# Mutating a nanobody against an acylphosphatase

The surface covered by this nanobody spans one side of a helix, the neighboring strands and a short loop on an acylphosphatase from Candidatus Beckwithbacteria. It mixes positively charged side chains with an exposed tyrosine, methionine and tryptophan.

Target sequence: MKIIVSGRIQGVGFRYWLKGKFMELGIDGKVWNNDDGTVGVEFSAGSDPSKKLLGMLKQGPPLARVDKVTILKE

Starting nanobody: QVQLQESGGGLVQAGGSLRLSCAVSGSISSFQFMDWYRQAPGKQRELVASLTSSGGTVYADSVKGRFTITRDNAKNTVYLQMNSLKPEDTAVYYCHADDARYRPGSRPDEYWGQGTQVTVSS

A model of the two together, with the target as the first chain:
């Protein structure tokens, strides 16, 4: 699964927070900043932990404002 | 190119300690994450500890309070101090890094070490 997260999500600890969620859920995932201000996310789809993670991405960490979660396709 | 080499694995009794080292042939500060993964026989590889370029750390719940990830920028080396080891910590431990650079629509390049065996006997 490949995802783009938009909003005020760079410089607010988003990548650090998500790395912690990967560890908590046992998901082998990747997270990175894009130069357009979005955050890229990639992980294995279709498991129960992956569905939990999608819900968490819509919330983000306390200092983030998540405006949009775009699924780019598997 | 960038190469990662683990060392410090071995056989240790339960309750013991080991320190793993990961020597990096490139600059550590160019990576967004330096990580330790482990893979036990018949199991999926799992993330154990992660260190950000700014010094933040995250740990798997199974190792919190027992494992500590650190770095030495002068030596281009990342460490995993493993205390209070348990038989379930038995695995091949891998050093991992990825690039801190922004890339539109692309995930970062990533680098893996060869792995070092840790065996914890009861």
């Amino acid at each position: 699964m490949k995802i783009i997260v938009s909003g005020r999500i760079q410089g607010v600890g988003f990548r650090y927070w998500l790395k912690g969620k990967f560890m908590e859920l046992g998901i082998d995932g990747k997270v990175w900043n894009n130069d357009d201000g979005t955050v890229g996310v990639e992980f294995s789809a279709g498991s129960d932990p992956s569905k939990k993670l999608l819900g968490m991405l819509k919330q983000g960490p306390p200092l983030a404002r998540v405006d949009k979660v775009t699924i780019l396709k598997e | 190119q960038v190469q990662l080499q683990e060392s410090g694995g071995g056989l240790v009794q339960a309750g013991g300690s080991l320190r793993l080292s990961c020597a990096v042939s490139g600059s550590i500060s160019s990576f967004q994450f330096m990580d330790w993964y482990r893979q036990a026989p018949g199991k999926q590889r799992e993330l154990v500890a992660s260190l950000t370029s700014s010094g933040g750390t995250v740990y798997a719940d199974s190792v919190k309070g027992r494992f500590t990830i650190t770095r030495d920028n002068a030596k281009n080396t990342v460490y995993l101090q493993m205390n209070s080891l348990k038989p379930e910590d038995t695995a091949v431990y891998y050093c991992h890094a990825d690039d801190a650079r922004y890339r539109p629509g692309s995930r970062p390049d990533e680098y893996w070490g060869q792995g070092t065996q840790v065996t914890v006997s009861s």

Residues are numbered sequentially along each chain, without an antibody numbering scheme. All structures and binding outcomes here are computed, and none has been checked by experiment.

At the start, the nanobody's first two binding loops, CDR1 and CDR2, and nearby framework residues cover the target helix at Arg15, Tyr16, Lys19, Gly20 and Met23. Its third loop, CDR3, lies across target Lys30, Trp32 and Glu42 on the strands and reaches the loop at target Asp35. Each mutant is built from and compared with the baseline, the best design so far.

## Ser106→Glu

Binder Ser106, in CDR3, hydrogen-bonds through its backbone to target Trp32. With glutamate here, predicted binding is reduced. The mutant has no reliable pose, so its contacts are unknown. Glutamate has the same backbone groups as serine, which suggests that its extra length or charge is the problem.

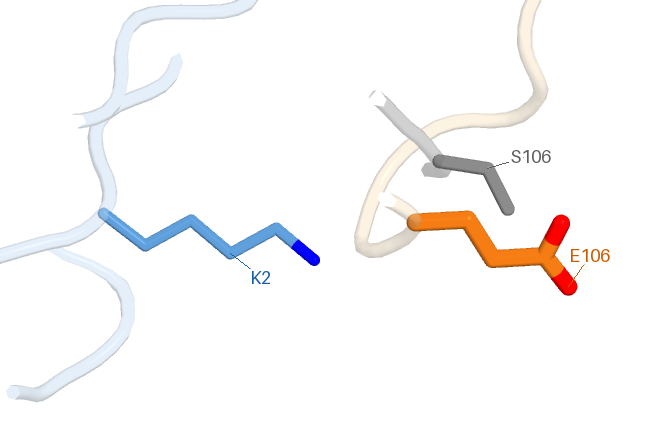
Ser106→Glu is overlaid on the baseline pose near target Lys2, with the old side chain gray, the new one orange and the target's residues blue. Dashes in these pictures mark polar contacts in a single prediction; the description keeps to bonds found in a majority of the models.

## Thr52→Phe + Val58→Asn

In the binder's CDR2, Thr52 rests against target Tyr16, while Val58 touches target Tyr16, Gly20 and Met23. The calculation disfavors the pair and leaves its placement uncertain. A polar amide may suit the nonpolar patch under position 58 poorly, but this mutant cannot separate the two mutations.

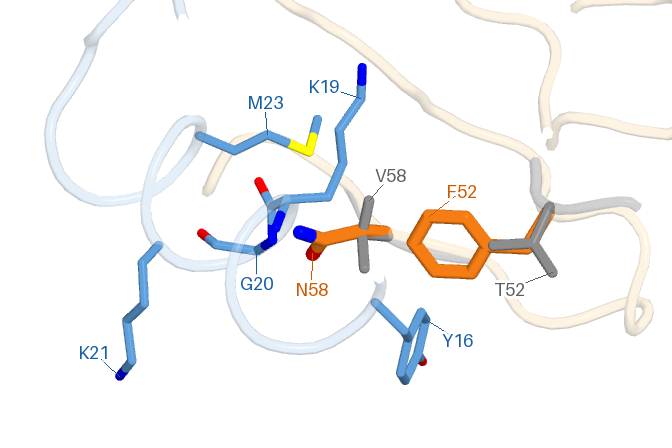
Thr52→Phe + Val58→Asn is superimposed on the baseline pose beside target Tyr16, Lys19, Gly20, Lys21 and Met23.

## Gly56→Phe + Thr57→Tyr

Two aromatic rings enter CDR2, where binder Gly56 grazes target Tyr16 and the backbone of binder Thr57 hydrogen-bonds to it. Predicted binding drops, and no dependable complex emerges. The rings may crowd the loop, or the turn may need glycine's flexibility.

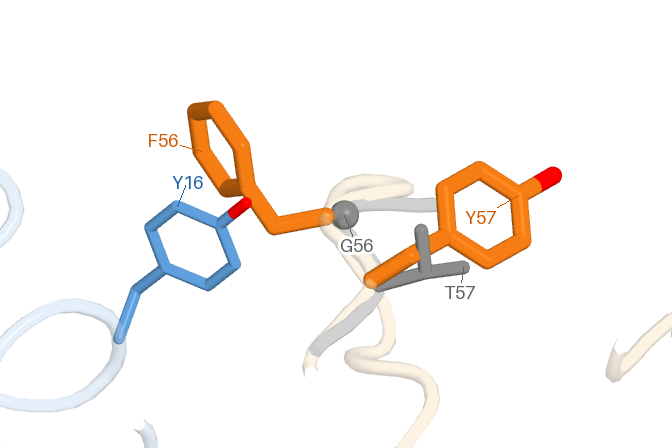
Gly56→Phe + Thr57→Tyr is laid over the baseline pose with target Tyr16.

## Val58→Asn

Binder Val58, which lies against target Tyr16, Gly20 and Met23, now becomes asparagine on its own. This mutant is disfavored by the calculation and cannot be placed with confidence. The residues are similar in size, so polarity is the likely cause: a buried amide gives up water and would find few hydrogen-bond partners here.

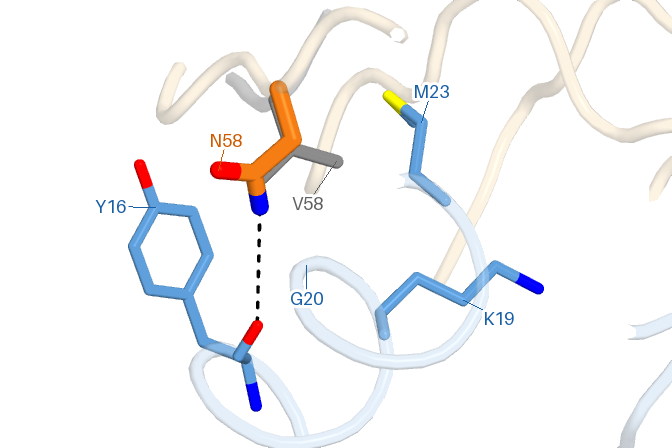
Val58→Asn is shown with target Tyr16, Lys19, Gly20 and Met23.

## Phe33→Arg + Val58→Ile

Binder Phe33, in CDR1, contacts target Arg15, Lys19 and Val31, and binder Val58 covers the patch around target Gly20. Together the mutations reduce predicted binding, leaving the pose unresolved. Arginine could be repelled by the two positive target residues, though isoleucine's share is unknown.

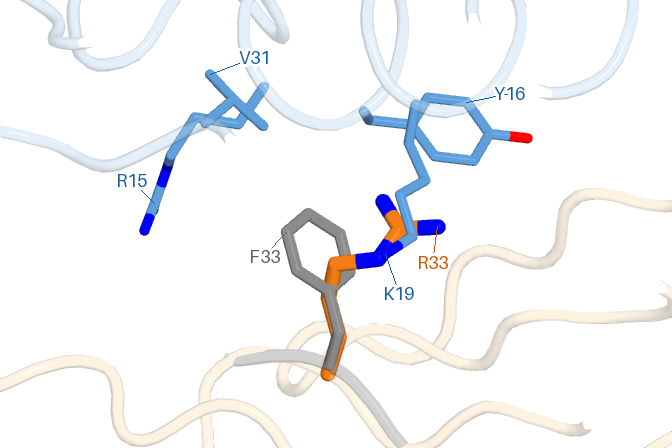
Phe33→Arg is overlaid on the baseline pose among target Arg15, Tyr16, Lys19 and Val31.

## Gly56→Leu + Ser106→Glu

Binder Gly56 only brushes target Tyr16, and binder Ser106 makes its backbone bond to target Trp32. The combination is disfavored by the calculation, with no trustworthy contacts to inspect. Ser106→Glu is unfavorable alone, so this says little about leucine.

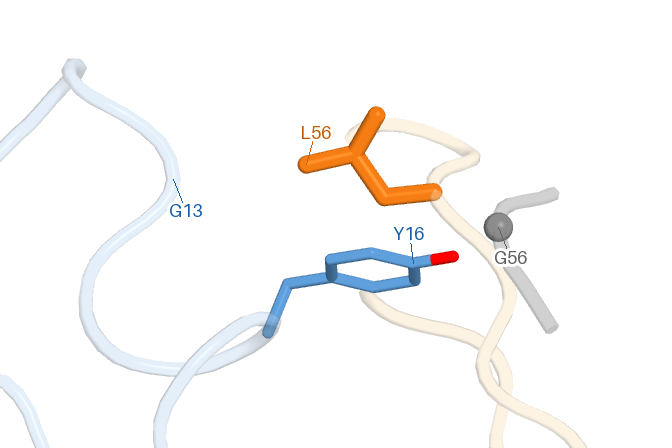
Gly56→Leu appears beside target Gly13 and Tyr16.

## Tyr102→Leu + Ser106→Glu

Both mutations fall in CDR3, where binder Tyr102 lies on target Asn33, Asn34 and Asp35, and binder Ser106 bonds to target Trp32. Predicted binding is reduced and the binding geometry is uncertain. Leucine may match this polar stretch less well than tyrosine, but the glutamate could account for the result.

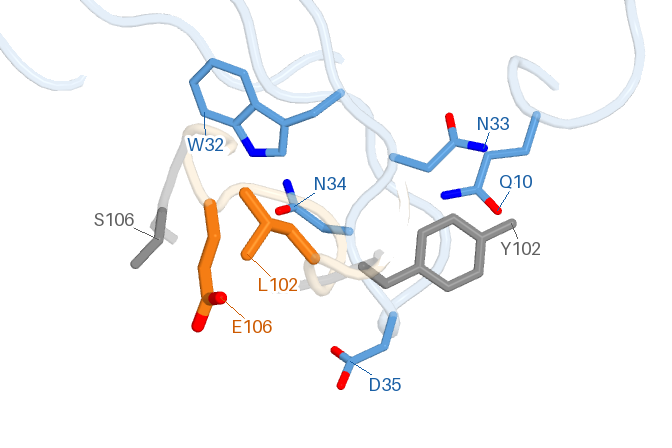
Tyr102→Leu + Ser106→Glu is placed on the baseline pose with target Gln10, Trp32, Asn33, Asn34 and Asp35.

## Thr52→Pro + Tyr102→Leu

Binder Thr52 touches target Tyr16, and binder Tyr102 covers target Asn33 through Asp35. The calculation prefers the baseline and finds no convincing pose for the mutant. Proline may distort the backbone of CDR2, and losing the tyrosine ring may also matter.

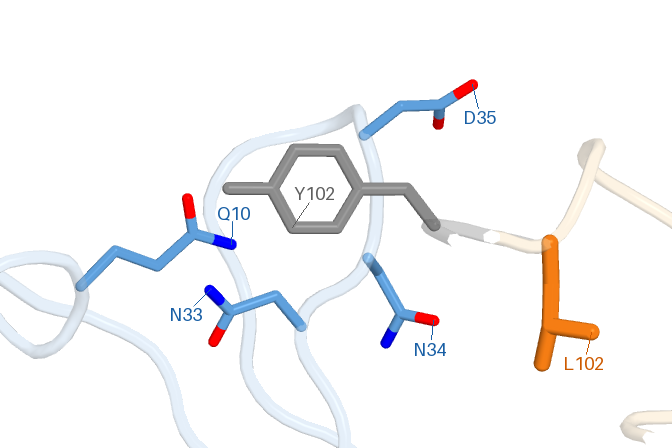
Tyr102→Leu is superimposed on the baseline pose near target Gln10, Asn33, Asn34 and Asp35.

## Ser50→Ala

This mutation removes the hydroxyl of binder Ser50, a CDR2 residue lying against target Lys19. Predicted binding falls, and the complex is no longer modelled confidently. The hydroxyl might support the polar surroundings of the lysine, but the known contacts do not explain the loss.

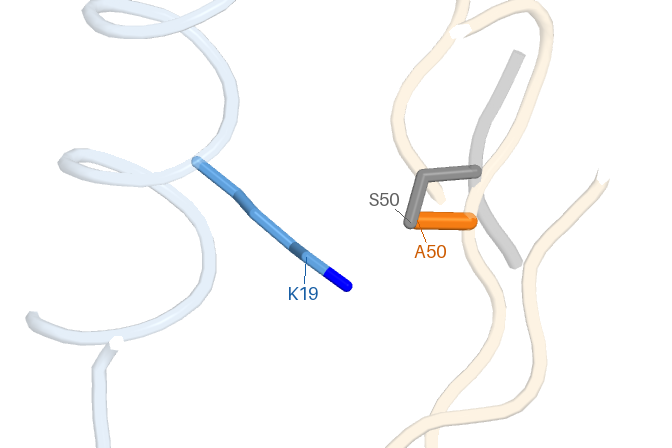
Ser50→Ala is shown next to target Lys19.

## Tyr102→Ile + Arg107→His

Binder Tyr102 meets target Asn33 through Asp35, while binder Arg107 leans on target Trp32 and forms a salt bridge with target Glu42. This pair is disfavored by the calculation and lacks a reliable pose. Histidine, shorter and mostly neutral, probably cannot keep the bridge, although either mutation could be responsible.

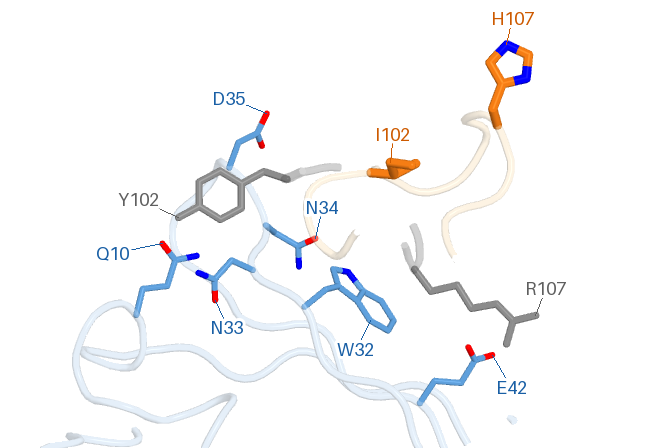
Tyr102→Ile + Arg107→His is laid over the baseline pose with target Gln10, Trp32, Asn33, Asn34, Asp35 and Glu42.

## Phe33→Ile + Tyr59→Lys

Binder Phe33 sits against target Arg15, Lys19 and Val31, whereas binder Tyr59, in CDR2, hardly reaches target Met23. The result is reduced predicted binding, with no clear placement. Isoleucine may fit less well than a flat ring, and lysine adds charge near an already positive helix.

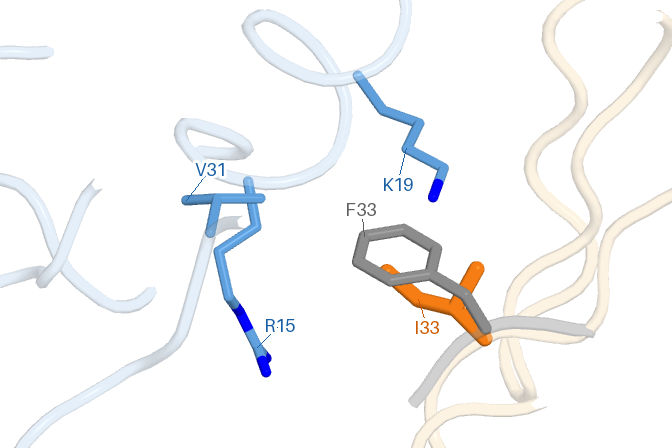
Phe33→Ile is overlaid on the baseline pose with target Arg15, Lys19 and Val31.

## Asp35→Asn + Arg107→Lys

The binder's own Asp35, in CDR1, forms a salt bridge with target Lys19. Binder Arg107 forms another with target Glu42 and touches target Trp32. The calculation disfavors the mutant and gives no firm pose. Asparagine loses the charge and lysine loses arginine's flat guanidinium group, so either could weaken the modelled interface.

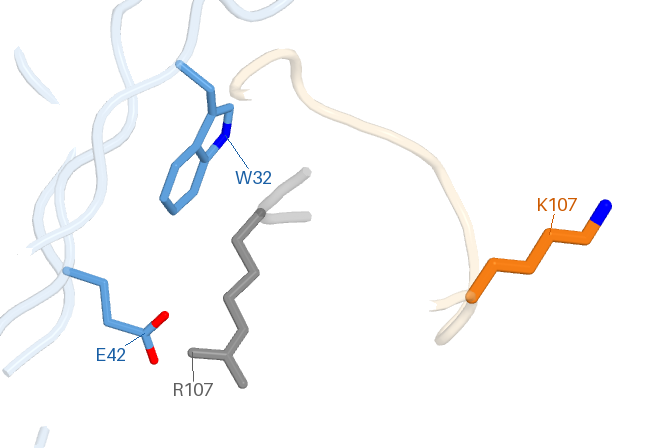
Arg107→Lys is placed on the baseline pose beside target Trp32 and Glu42.

## Val58→Leu

Binder Val58, on target Tyr16, Gly20 and Met23, grows by one carbon. Predicted binding is improved, and this mutant replaces the starting design as the baseline.

Leu58 keeps those contacts and also reaches target Lys19. Glycine has no side chain, so target Gly20 probably leaves a hollow that leucine fills better than valine, without the polarity of asparagine. Elsewhere, binder Ser50 loses contact with target Lys19, and the hydrogen bonds from binder His96 to target Lys30 and from binder Ser106 to target Trp32 disappear. A design can therefore be favored overall while giving up individual contacts.

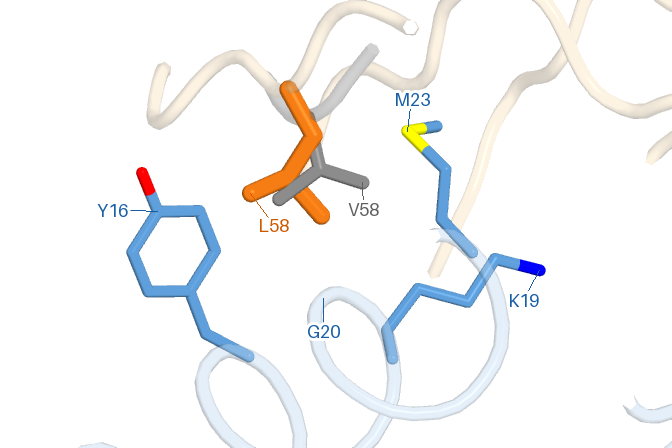
Val58→Leu is shown among target Tyr16, Lys19, Gly20 and Met23.

## Leu58→Phe + Tyr102→Arg

In the new baseline, binder Leu58 contacts target Tyr16, Lys19, Gly20 and Met23, and binder Tyr102 rests on target Asp35. Predicted binding is sharply reduced, and no credible pose remains. Phenylalanine may be too bulky for the hollow, but the arginine could also contribute, despite its acidic neighbor.

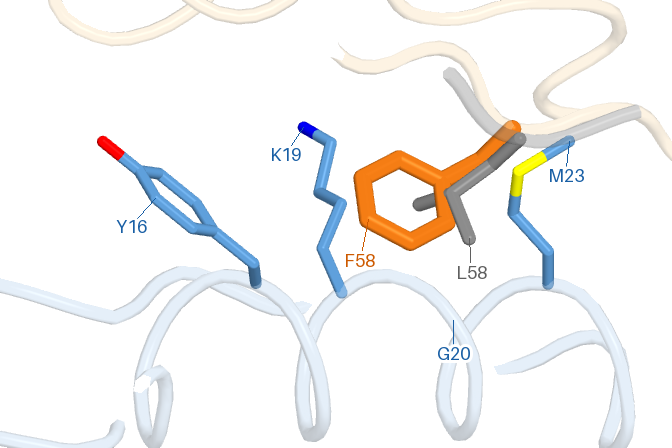
Leu58→Phe appears with target Tyr16, Lys19, Gly20 and Met23.

## Phe33→Gln

Binder Phe33 now touches target Tyr16 as well as Arg15, Lys19 and Val31. Glutamine here is strongly disfavored by the calculation, and its contacts cannot be assigned. This single mutation isolates position 33. The ring probably packs against the target's tyrosine and the hydrocarbon stems of its arginine and lysine in a way that a flexible polar side chain cannot.

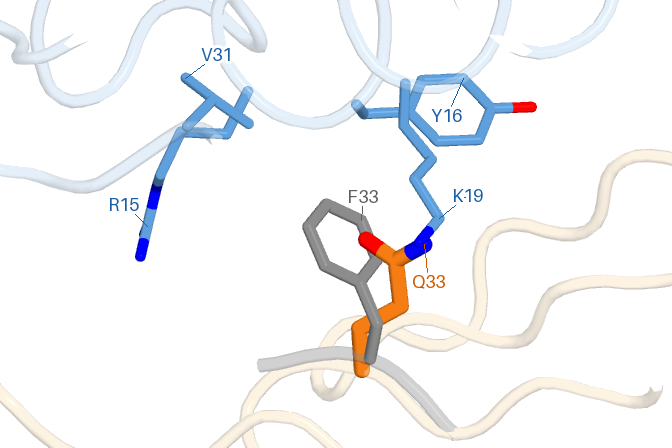
Phe33→Gln is superimposed on the baseline pose with target Arg15, Tyr16, Lys19 and Val31.

## Thr52→Phe + Ser53→Asn

Binder Thr52 lies against target Tyr16, and its CDR2 neighbor Ser53 has no consistent contact with the target. The calculation favors this pair, so both mutations join Leu58 in the baseline.

Phe52 contacts target Arg15 as well as Tyr16, while Asn53 still finds no steady partner. The ring's broader coverage is a plausible reason, although an effect of Asn53 on the loop cannot be excluded. The earlier loss with Phe52 may well reflect its companion, Val58→Asn, which is unfavorable alone.

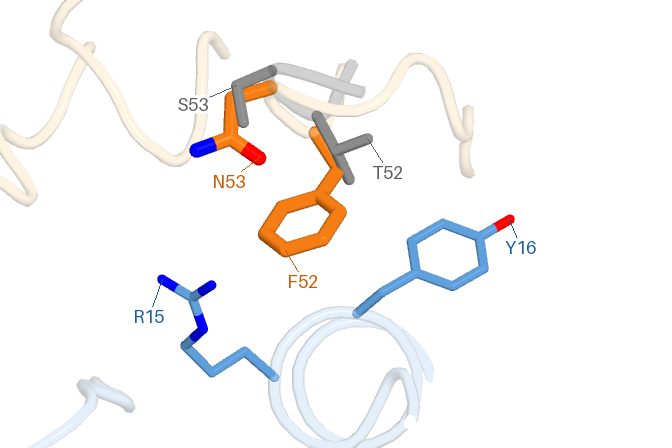
Thr52→Phe + Ser53→Asn is shown beside target Arg15 and Tyr16.

## Asp98→Glu + Pro104→Ser

In CDR3, binder Asp98 makes only glancing contact with target Lys30, and binder Pro104 rests on target Asp35. Predicted binding improves, and both mutations are kept.

Glu98 lies against target Lys30 and forms salt bridges with both it and target Lys19, presumably because the extra methylene brings the charge within reach. Ser104 only skims target Asn34 and Asp35. Next to it, however, binder Arg103 gains contact with target Trp32 and backbone-to-backbone hydrogen bonds with target Asn33 and Asp35. Removing proline may let the loop settle there, but neither mutation is tested alone.

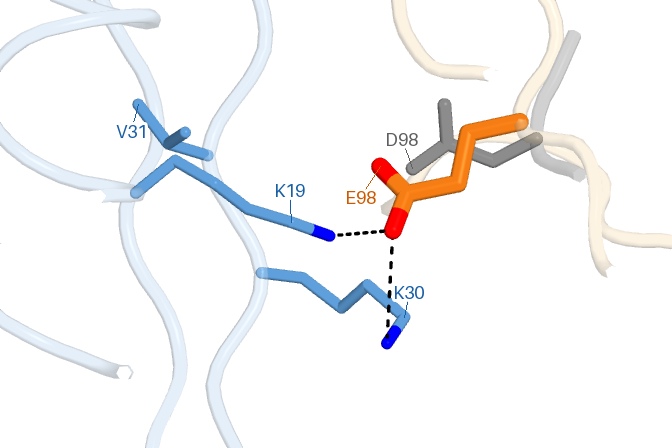
Asp98→Glu is shown with target Lys19, Lys30 and Val31.

## The resulting design

The best design carries Thr52→Phe + Ser53→Asn + Val58→Leu + Asp98→Glu + Pro104→Ser. Its predicted binding is greatly improved over the start, and its interface is modelled with confidence.

Final nanobody: QVQLQESGGGLVQAGGSLRLSCAVSGSISSFQFMDWYRQAPGKQRELVASLFNSGGTLYADSVKGRFTITRDNAKNTVYLQMNSLKPEDTAVYYCHAEDARYRSGSRPDEYWGQGTQVTVSS

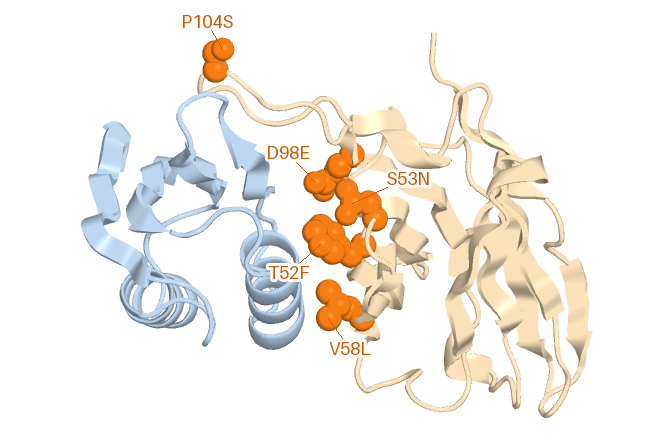
The whole final complex has the target in pale blue and the binder in pale orange, with side chains that differ from the start as orange spheres.

## What this target wants from a binder

On the target helix, the predictions favor nonpolar coverage. Binder Phe33 and Phe52 set aromatic rings against target Arg15 and Tyr16, and a medium-sized aliphatic residue, Leu58, covers target Gly20 and Met23. The evidence is most direct at positions 33 and 58, where single mutations are tested. Hydrogen bonds from binder Gln32 and the backbone of Thr57 border this patch.

For the charged residues, the favored design supplies opposite charges that can reach them. Binder Asp35 and Glu98 pair with target Lys19, binder Glu98 and Glu110 with target Lys30, and binder Arg107 with target Glu42. Along target Trp32 through Asp35, it combines packing by binder Tyr102, Arg103, Arg107 and Pro108 with backbone hydrogen bonds from Arg103, Gly105 and Ser106, whose bond to target Trp32 is present again.

The predictions argue against polar amides at binder positions 33 and 58 and, in the starting design, against glutamate at 106 or alanine at 50. Bulky residues at 56 and 57, phenylalanine at 58, proline at 52 and the replacements tried for binder Asp35, Tyr59, Tyr102 and Arg107 are disfavored only as parts of pairs, so those warnings are more tentative.